The starting design was a 94-residue minibinder that laid its third strand, the following loop and its first helix against a ChrR-like cupin domain-containing protein.

Target sequence: MSPKDQNHVCIDTNQASWQPGEVSGLQMMPLRCFHTEQVFLMKWEALTHYPHYTHSSSSEVLVLDGVWEDEYGKYPKGTWLRSPVGSSHSPFSQEGCLLYAKTGHLPA

Starting binder: MRIIISRSKEDGKIEVIAYIESERNLRKFKRVLLRVIAKYDAKIRARTPRGANYIEVIISAKVLKDEEKRKEVAEDLKRMFLETFGDVVVEIEN

All structures and changes in binding described here were predicted by computation, not observed in experiments.

Along the binder's strand, Arg45 and Arg47 formed salt bridges with target Glu69 and Glu71, respectively, while Ala46 rested against target His49 and Phe92. In the loop, binder Thr48 hydrogen-bonded to target His49, His52 and Ser90. The binder's helix reached target Ser24, Leu47 and Gln94. Each trial mutated the best design so far, called the template.

## Trial 1: L34R, R45Y, T84V

Applied together, L34R, R45Y and T84V were predicted to be highly detrimental to binding. In the template, Leu34 touched target Leu47, Arg45 paired with target Glu69, and Thr84 made no lasting contact. The variant could not be placed reliably on the target, so the loss could not be traced to any one mutation.

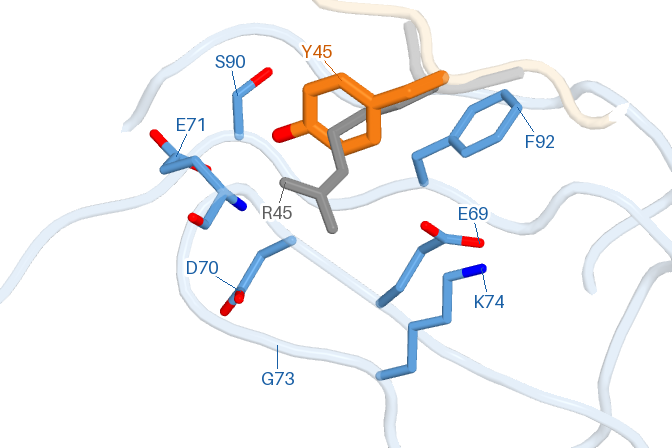
R45Y near target Glu69 and Phe92, with the old side chain gray, the new one orange and target residues blue. These views use one predicted model apiece and draw its polar contacts as dashes; the text counts only contacts that most of the models share.

## Trial 2: I37N, A46I, T48H, R50L

Next came I37N, A46I, T48H and R50L, and predicted affinity worsened sharply. All four replaced interface residues, including binder Ala46 and Thr48 beside target His49. Larger side chains may have crowded that close approach, although no dependable bound structure emerged to show it.

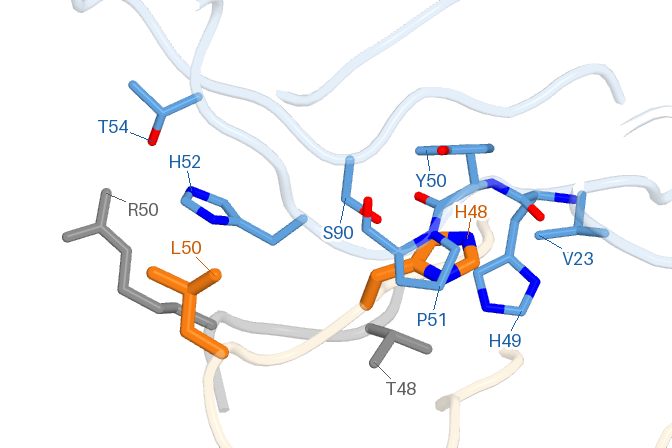
T48H and R50L, overlaid on the template's pose, near target His49, His52 and Thr54.

## Trial 3: R50E

Against the template, the R50E variant roughly tied on predicted affinity. Binder Arg50 had leaned on target His52 and hydrogen-bonded to Thr54; glutamate kept only the His52 contact. Neither that bond nor the positive charge appeared essential at this loop position. The template was retained.

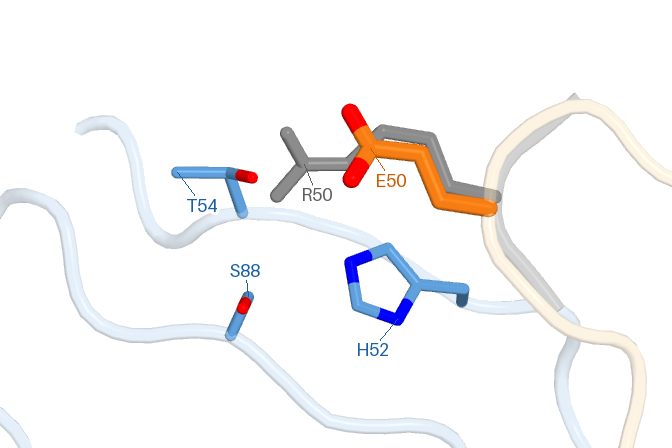
R50E beside target His52 and Thr54.

## Trial 4: R27K, K30G, K43L

R27K, K30G and K43L left the binder's modelled hold much looser, with no clear binding orientation. Binder Arg27 and Lys43 had only grazed the target, whereas Lys30 lay against target Leu47. Glycine removes such packing and tends to destabilize helices, making K30G a plausible but unproven cause.

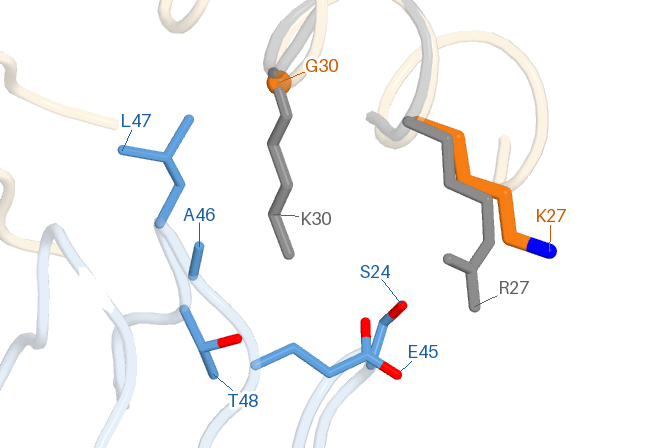
K30G and R27K, overlaid on the template's pose, near target Ser24 and Leu47.

## Trial 5: F29L, A46G, R50E

The combination of F29L, A46G and R50E was predicted to harm binding. Binder Gly46 merely brushed target His49 and Phe92, where alanine had packed, although Ile37 gained a contact with target Leu47. Since R50E alone had been about neutral, the missing methyl group was a reasonable suspect. An indirect effect of F29L, which made no steady target contact, remained possible.

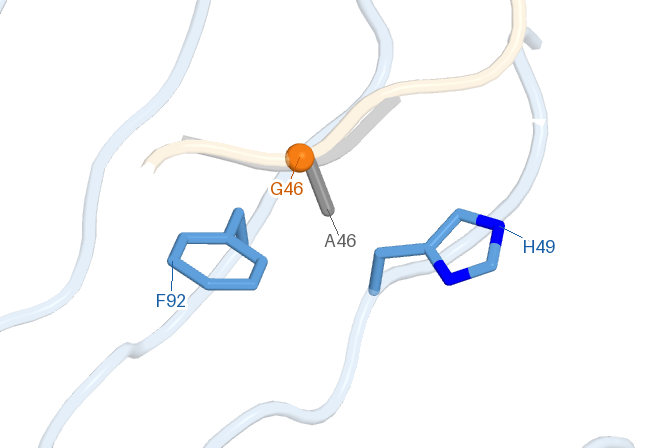
A46G facing target His49 and Phe92.

## Trial 6: E23S, A46I, R47L

With E23S, A46I and R47L, computed affinity fell steeply. Binder Glu23 had hydrogen-bonded to target Ser24, and Arg47 had paired with target Glu71. Leucine cannot form that salt bridge, and isoleucine may have been too bulky at position 46, but the variant's placement was too uncertain to apportion the loss.

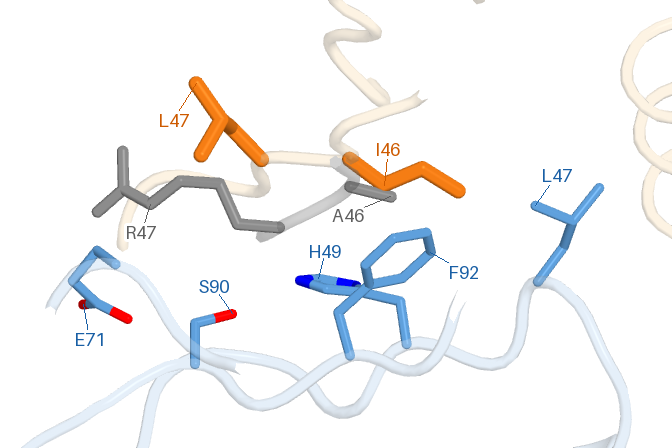
A46I and R47L near target His49, Glu71 and Phe92.

## Trial 7: K30H, R47K, T48I

The K30H, R47K and T48I variant lost heavily to the template on predicted affinity. Lysine preserved the charge at binder position 47, but isoleucine lacked the hydroxyl through which Thr48 had bonded to target His49. That may have contributed, though no trustworthy complex was obtained.

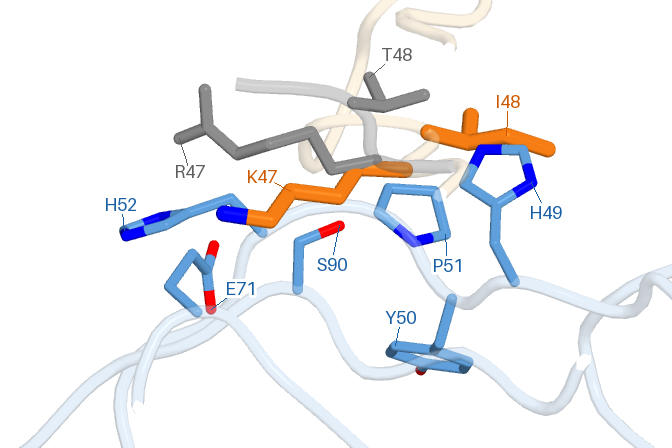
T48I and R47K, overlaid on the template's pose, near target His49, Pro51 and Glu71.

## Trial 8: L34H, R45I, A46W

L34H, R45I and A46W greatly loosened the predicted hold and left the new contacts unresolved. Isoleucine could not reproduce the salt bridge from binder Arg45 to target Glu69. Tryptophan probably also needed more room than Ala46 had occupied against target His49 and Phe92.

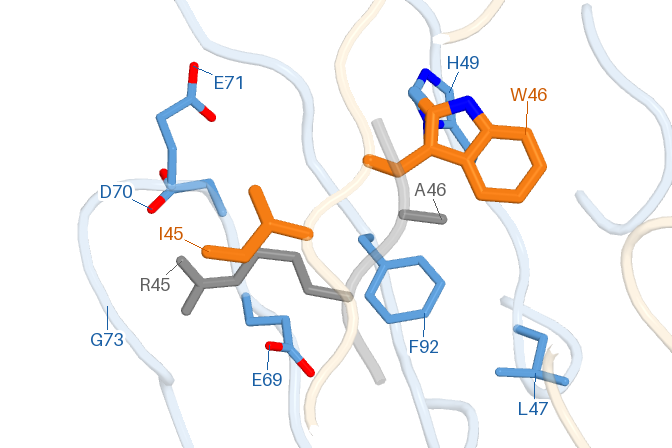
A46W and R45I near target His49, Glu69 and Phe92.

## Trial 9: E23Q, K30V, R45Y, R50H

Applied to the template, E23Q, K30V, R45Y and R50H were predicted to weaken binding severely. The original residues had touched target Ser24, Leu47, Glu69 and His52, respectively, so the binder's helix, strand and loop all changed at once. Without a reliable bound arrangement, the cause remained open.

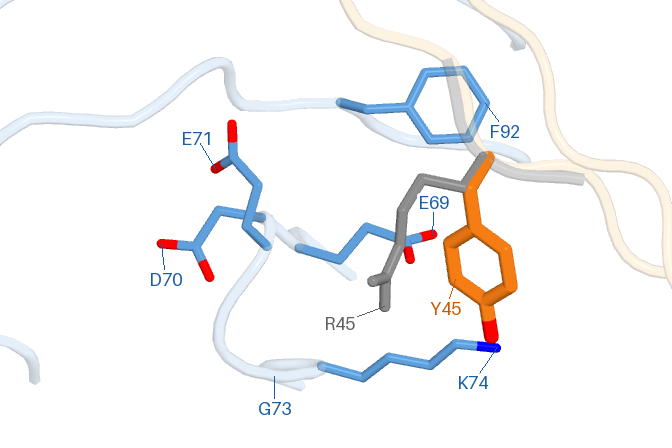
R45Y, overlaid on the template's pose, near target Glu69, Asp70 and Phe92.

## Trial 10: R47N

R47N was tried alone, and predicted affinity worsened. Binder Arg47 had both packed against target Glu71 and paired with its charge; the shorter, neutral asparagine hydrogen-bonded to target Ser90 instead. The new bond apparently did not repay the lost packing and salt bridge.

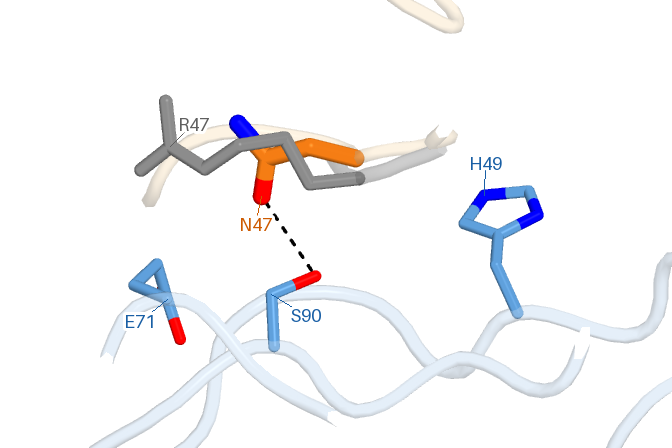
R47N near target Glu71 and Ser90.

## Trial 11: E23N, I44V, R45H, R50E

The E23N, I44V, R45H and R50E variant about matched the template on computed affinity and was not adopted. Binder Asn23 lost the hydrogen bond to target Ser24, and Val44 no longer reached target Leu47. His45, however, traded the salt bridge for a hydrogen bond to target Glu69 and packed against Glu69, Asp70 and Phe92. The ring's contacts may have offset the losses.

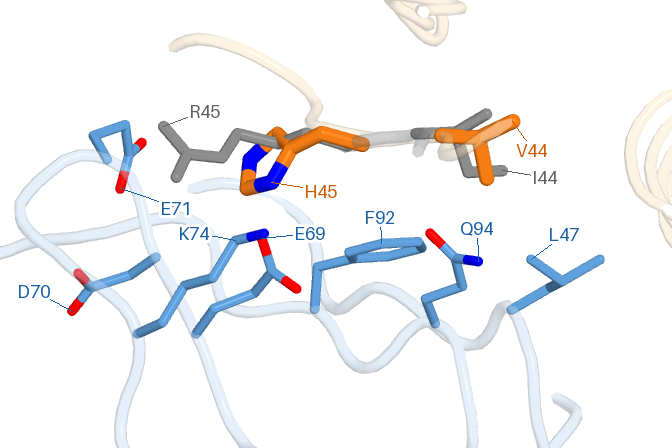
R45H and I44V near target Leu47, Glu69, Phe92 and Gln94.

## Trial 12: R45Y, R50E, L82E

R45Y, R50E and L82E left the modelled hold tighter, and all three entered the template. Binder Tyr45 gave up arginine's salt bridge but lay against target Glu69, Asp70, Glu71 and Phe92, hydrogen-bonding to the backbones of Glu71 and Ser90. Binder Glu50 still touched target His52, and Glu82 made no stable contact.

Tyrosine, offering a broad ring and a polar tip, was the likeliest source of the gain, although it was not tested alone. Its presence in trials 1 and 9 suggested that accompanying mutations could mask a useful one.

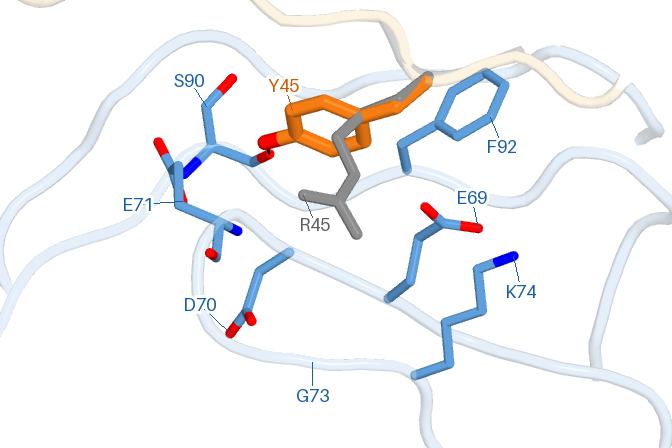
R45Y among target Glu69, Asp70, Glu71, Ser90 and Phe92.

## Trial 13: K43D

Applied to this new template, K43D was predicted to benefit binding and was carried forward. Binder Lys43 had scarcely reached target Gln94, whereas aspartate formed a salt bridge with target Lys74. Supplying the complementary charge apparently outweighed the packing that binder Ile44 lost against target Leu47, Phe92 and Gln94. Binder Arg47 also gained a contact with target Ser90.

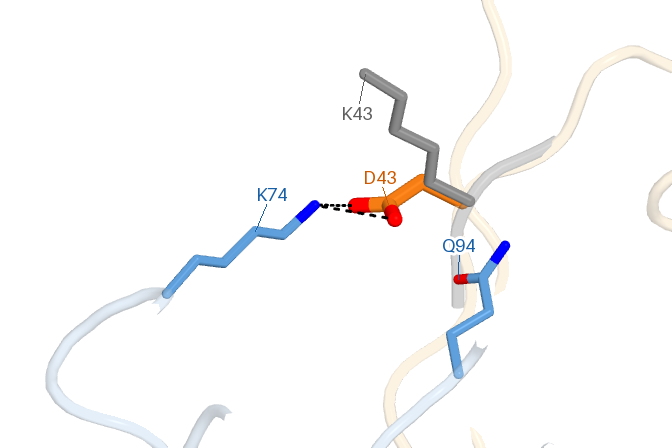
K43D near target Lys74 and Gln94.

## Trial 14: I14L, I17L, L34R, E68S

I14L, I17L, L34R and E68S followed, and predicted affinity improved, so all four were kept. Only binder Arg34 touched the target consistently, resting on Leu47 as leucine had, presumably through its aliphatic stem. Binder Ile44 recovered its lost packing, while Arg47 let go of target Serine 90. A subtle reseating could explain the gain, but no single mutation could be credited.

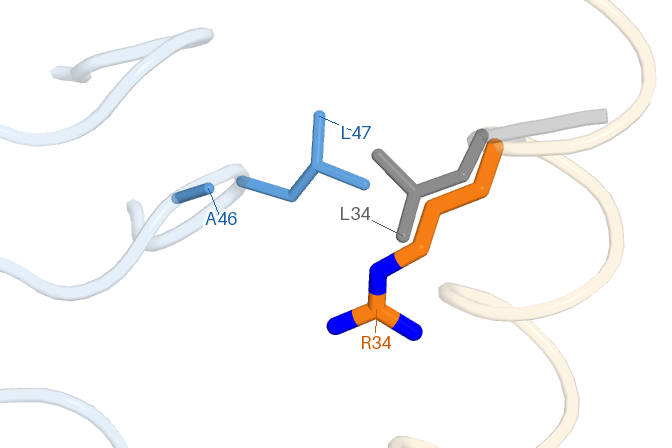
L34R beside target Ala46 and Leu47.

## Trial 15: D43F, I44P, A46N

Against the template, the D43F, I44P and A46N variant lost by a wide margin on predicted affinity. Its contacts could not be assigned, but chemistry suggested two problems. Phenylalanine at binder position 43 could not form the salt bridge to target Lys74, and proline could distort the strand where the Ile44 backbone had bonded to target Gln94.

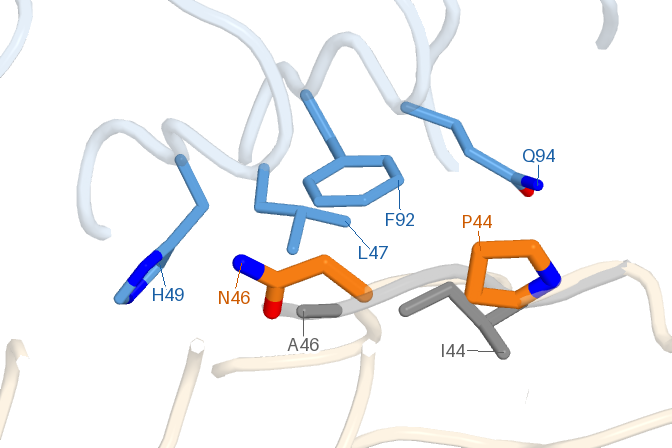
I44P and A46N, overlaid on the template's pose, near target Phe92 and Gln94.

## Trial 16: L26M, D43S, I44L, A46H

L26M, D43S, I44L and A46H left the expected hold far looser, without a well-defined complex. Binder Leu26 had only skimmed target Ser24, so the strand changes seemed more consequential. They removed the charge facing target Lys74, reshaped a well-packed side chain and again put bulk where alanine had met target Phe92.

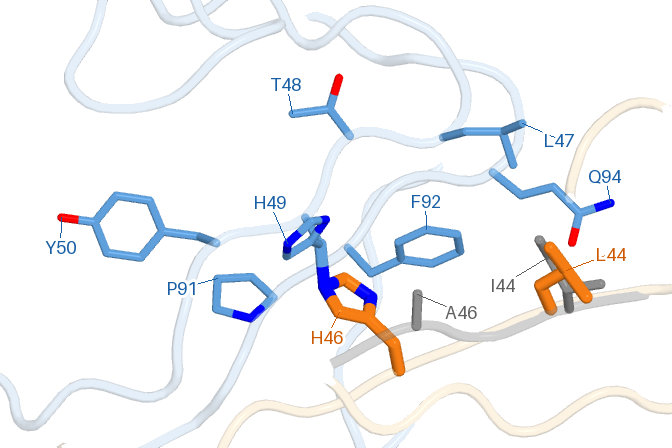
I44L and A46H near target Leu47, His49 and Phe92.

## Trial 17: N25E, R34L, D41G, E50F

Together, N25E, R34L, D41G and E50F were predicted to be strongly detrimental to binding. Binder Arg34 and Glu50 had touched target Leu47 and His52, while Asn25 and Asp41 had no persistent target partners. The variant found no convincing placement, and the old contacts did not explain so large a loss.

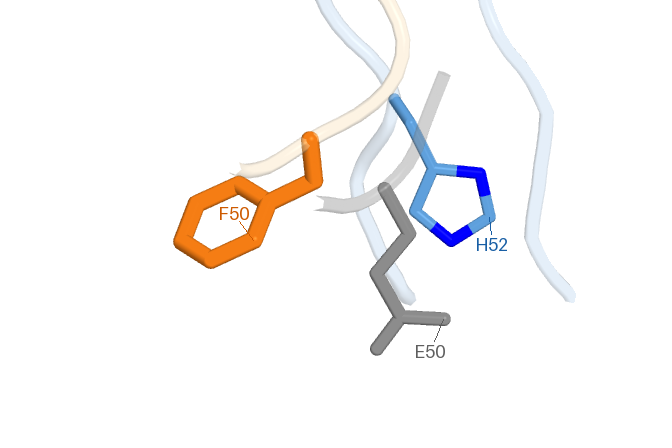
E50F, overlaid on the template's pose, beside target His52.

## Trial 18: L33S

With L33S alone, computed affinity worsened greatly. Binder Leu33 had only lightly touched target Leu47, and serine made no steady contact. Yet binder Glu23 lost its hydrogen bond to target Ser24, Ile37 its packing against target Gln94, and Asp43 its salt bridge to target Lys74. Such scattered losses suggested that the hydrophobic leucine had helped hold the helix and strand in position.

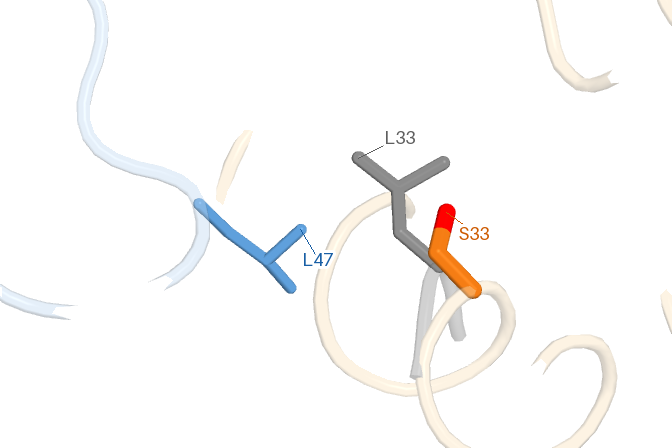
L33S near target Leu47.

## The final design

The best design was the template from trial 14, predicted to bind far better than the start in a confidently modelled complex. It carried I14L, I17L, L34R, K43D, R45Y, R50E, E68S and L82E.

Final binder: MRIIISRSKEDGKLEVLAYIESERNLRKFKRVLRRVIAKYDADIYARTPEGANYIEVIISAKVLKDESKRKEVAEDLKRMFEETFGDVVVEIEN

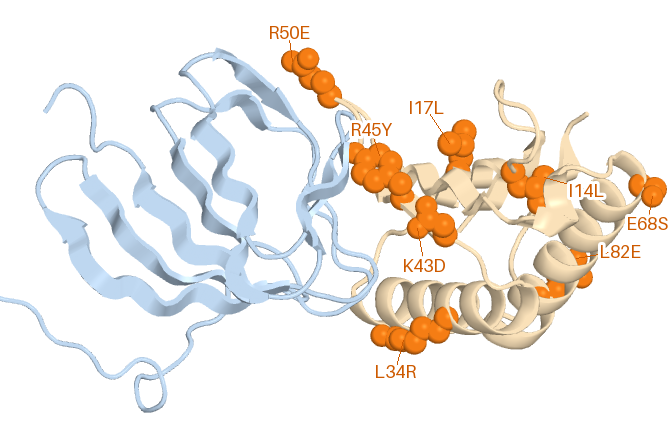
The final complex, with the target pale blue, the binder pale orange and side chains that differ from the start as orange spheres.

The predictions favored an interface carried by binder positions 43 to 48. Single mutations supported an acid at 43 for target Lys74 and arginine at 47 for target Glu71. Combined mutations pointed, less directly, to isoleucine at 44 against target Leu47, Phe92 and Gln94, tyrosine at 45 across target Glu69 to Glu71, alanine at 46 against target Phe92, and threonine at 48 bonding to target His49. On the binder's helix, the favored design had long side chains at 30 and 34 covering target Leu47, and leucine at 33. Binder position 50 accepted either arginine or glutamate.

The predictions disfavored serine at binder position 33 and asparagine at 47. Although never tested singly, larger residues or glycine at 46, proline at 44, and replacements of Lys30 or Thr48 appeared only in variants expected to bind more weakly.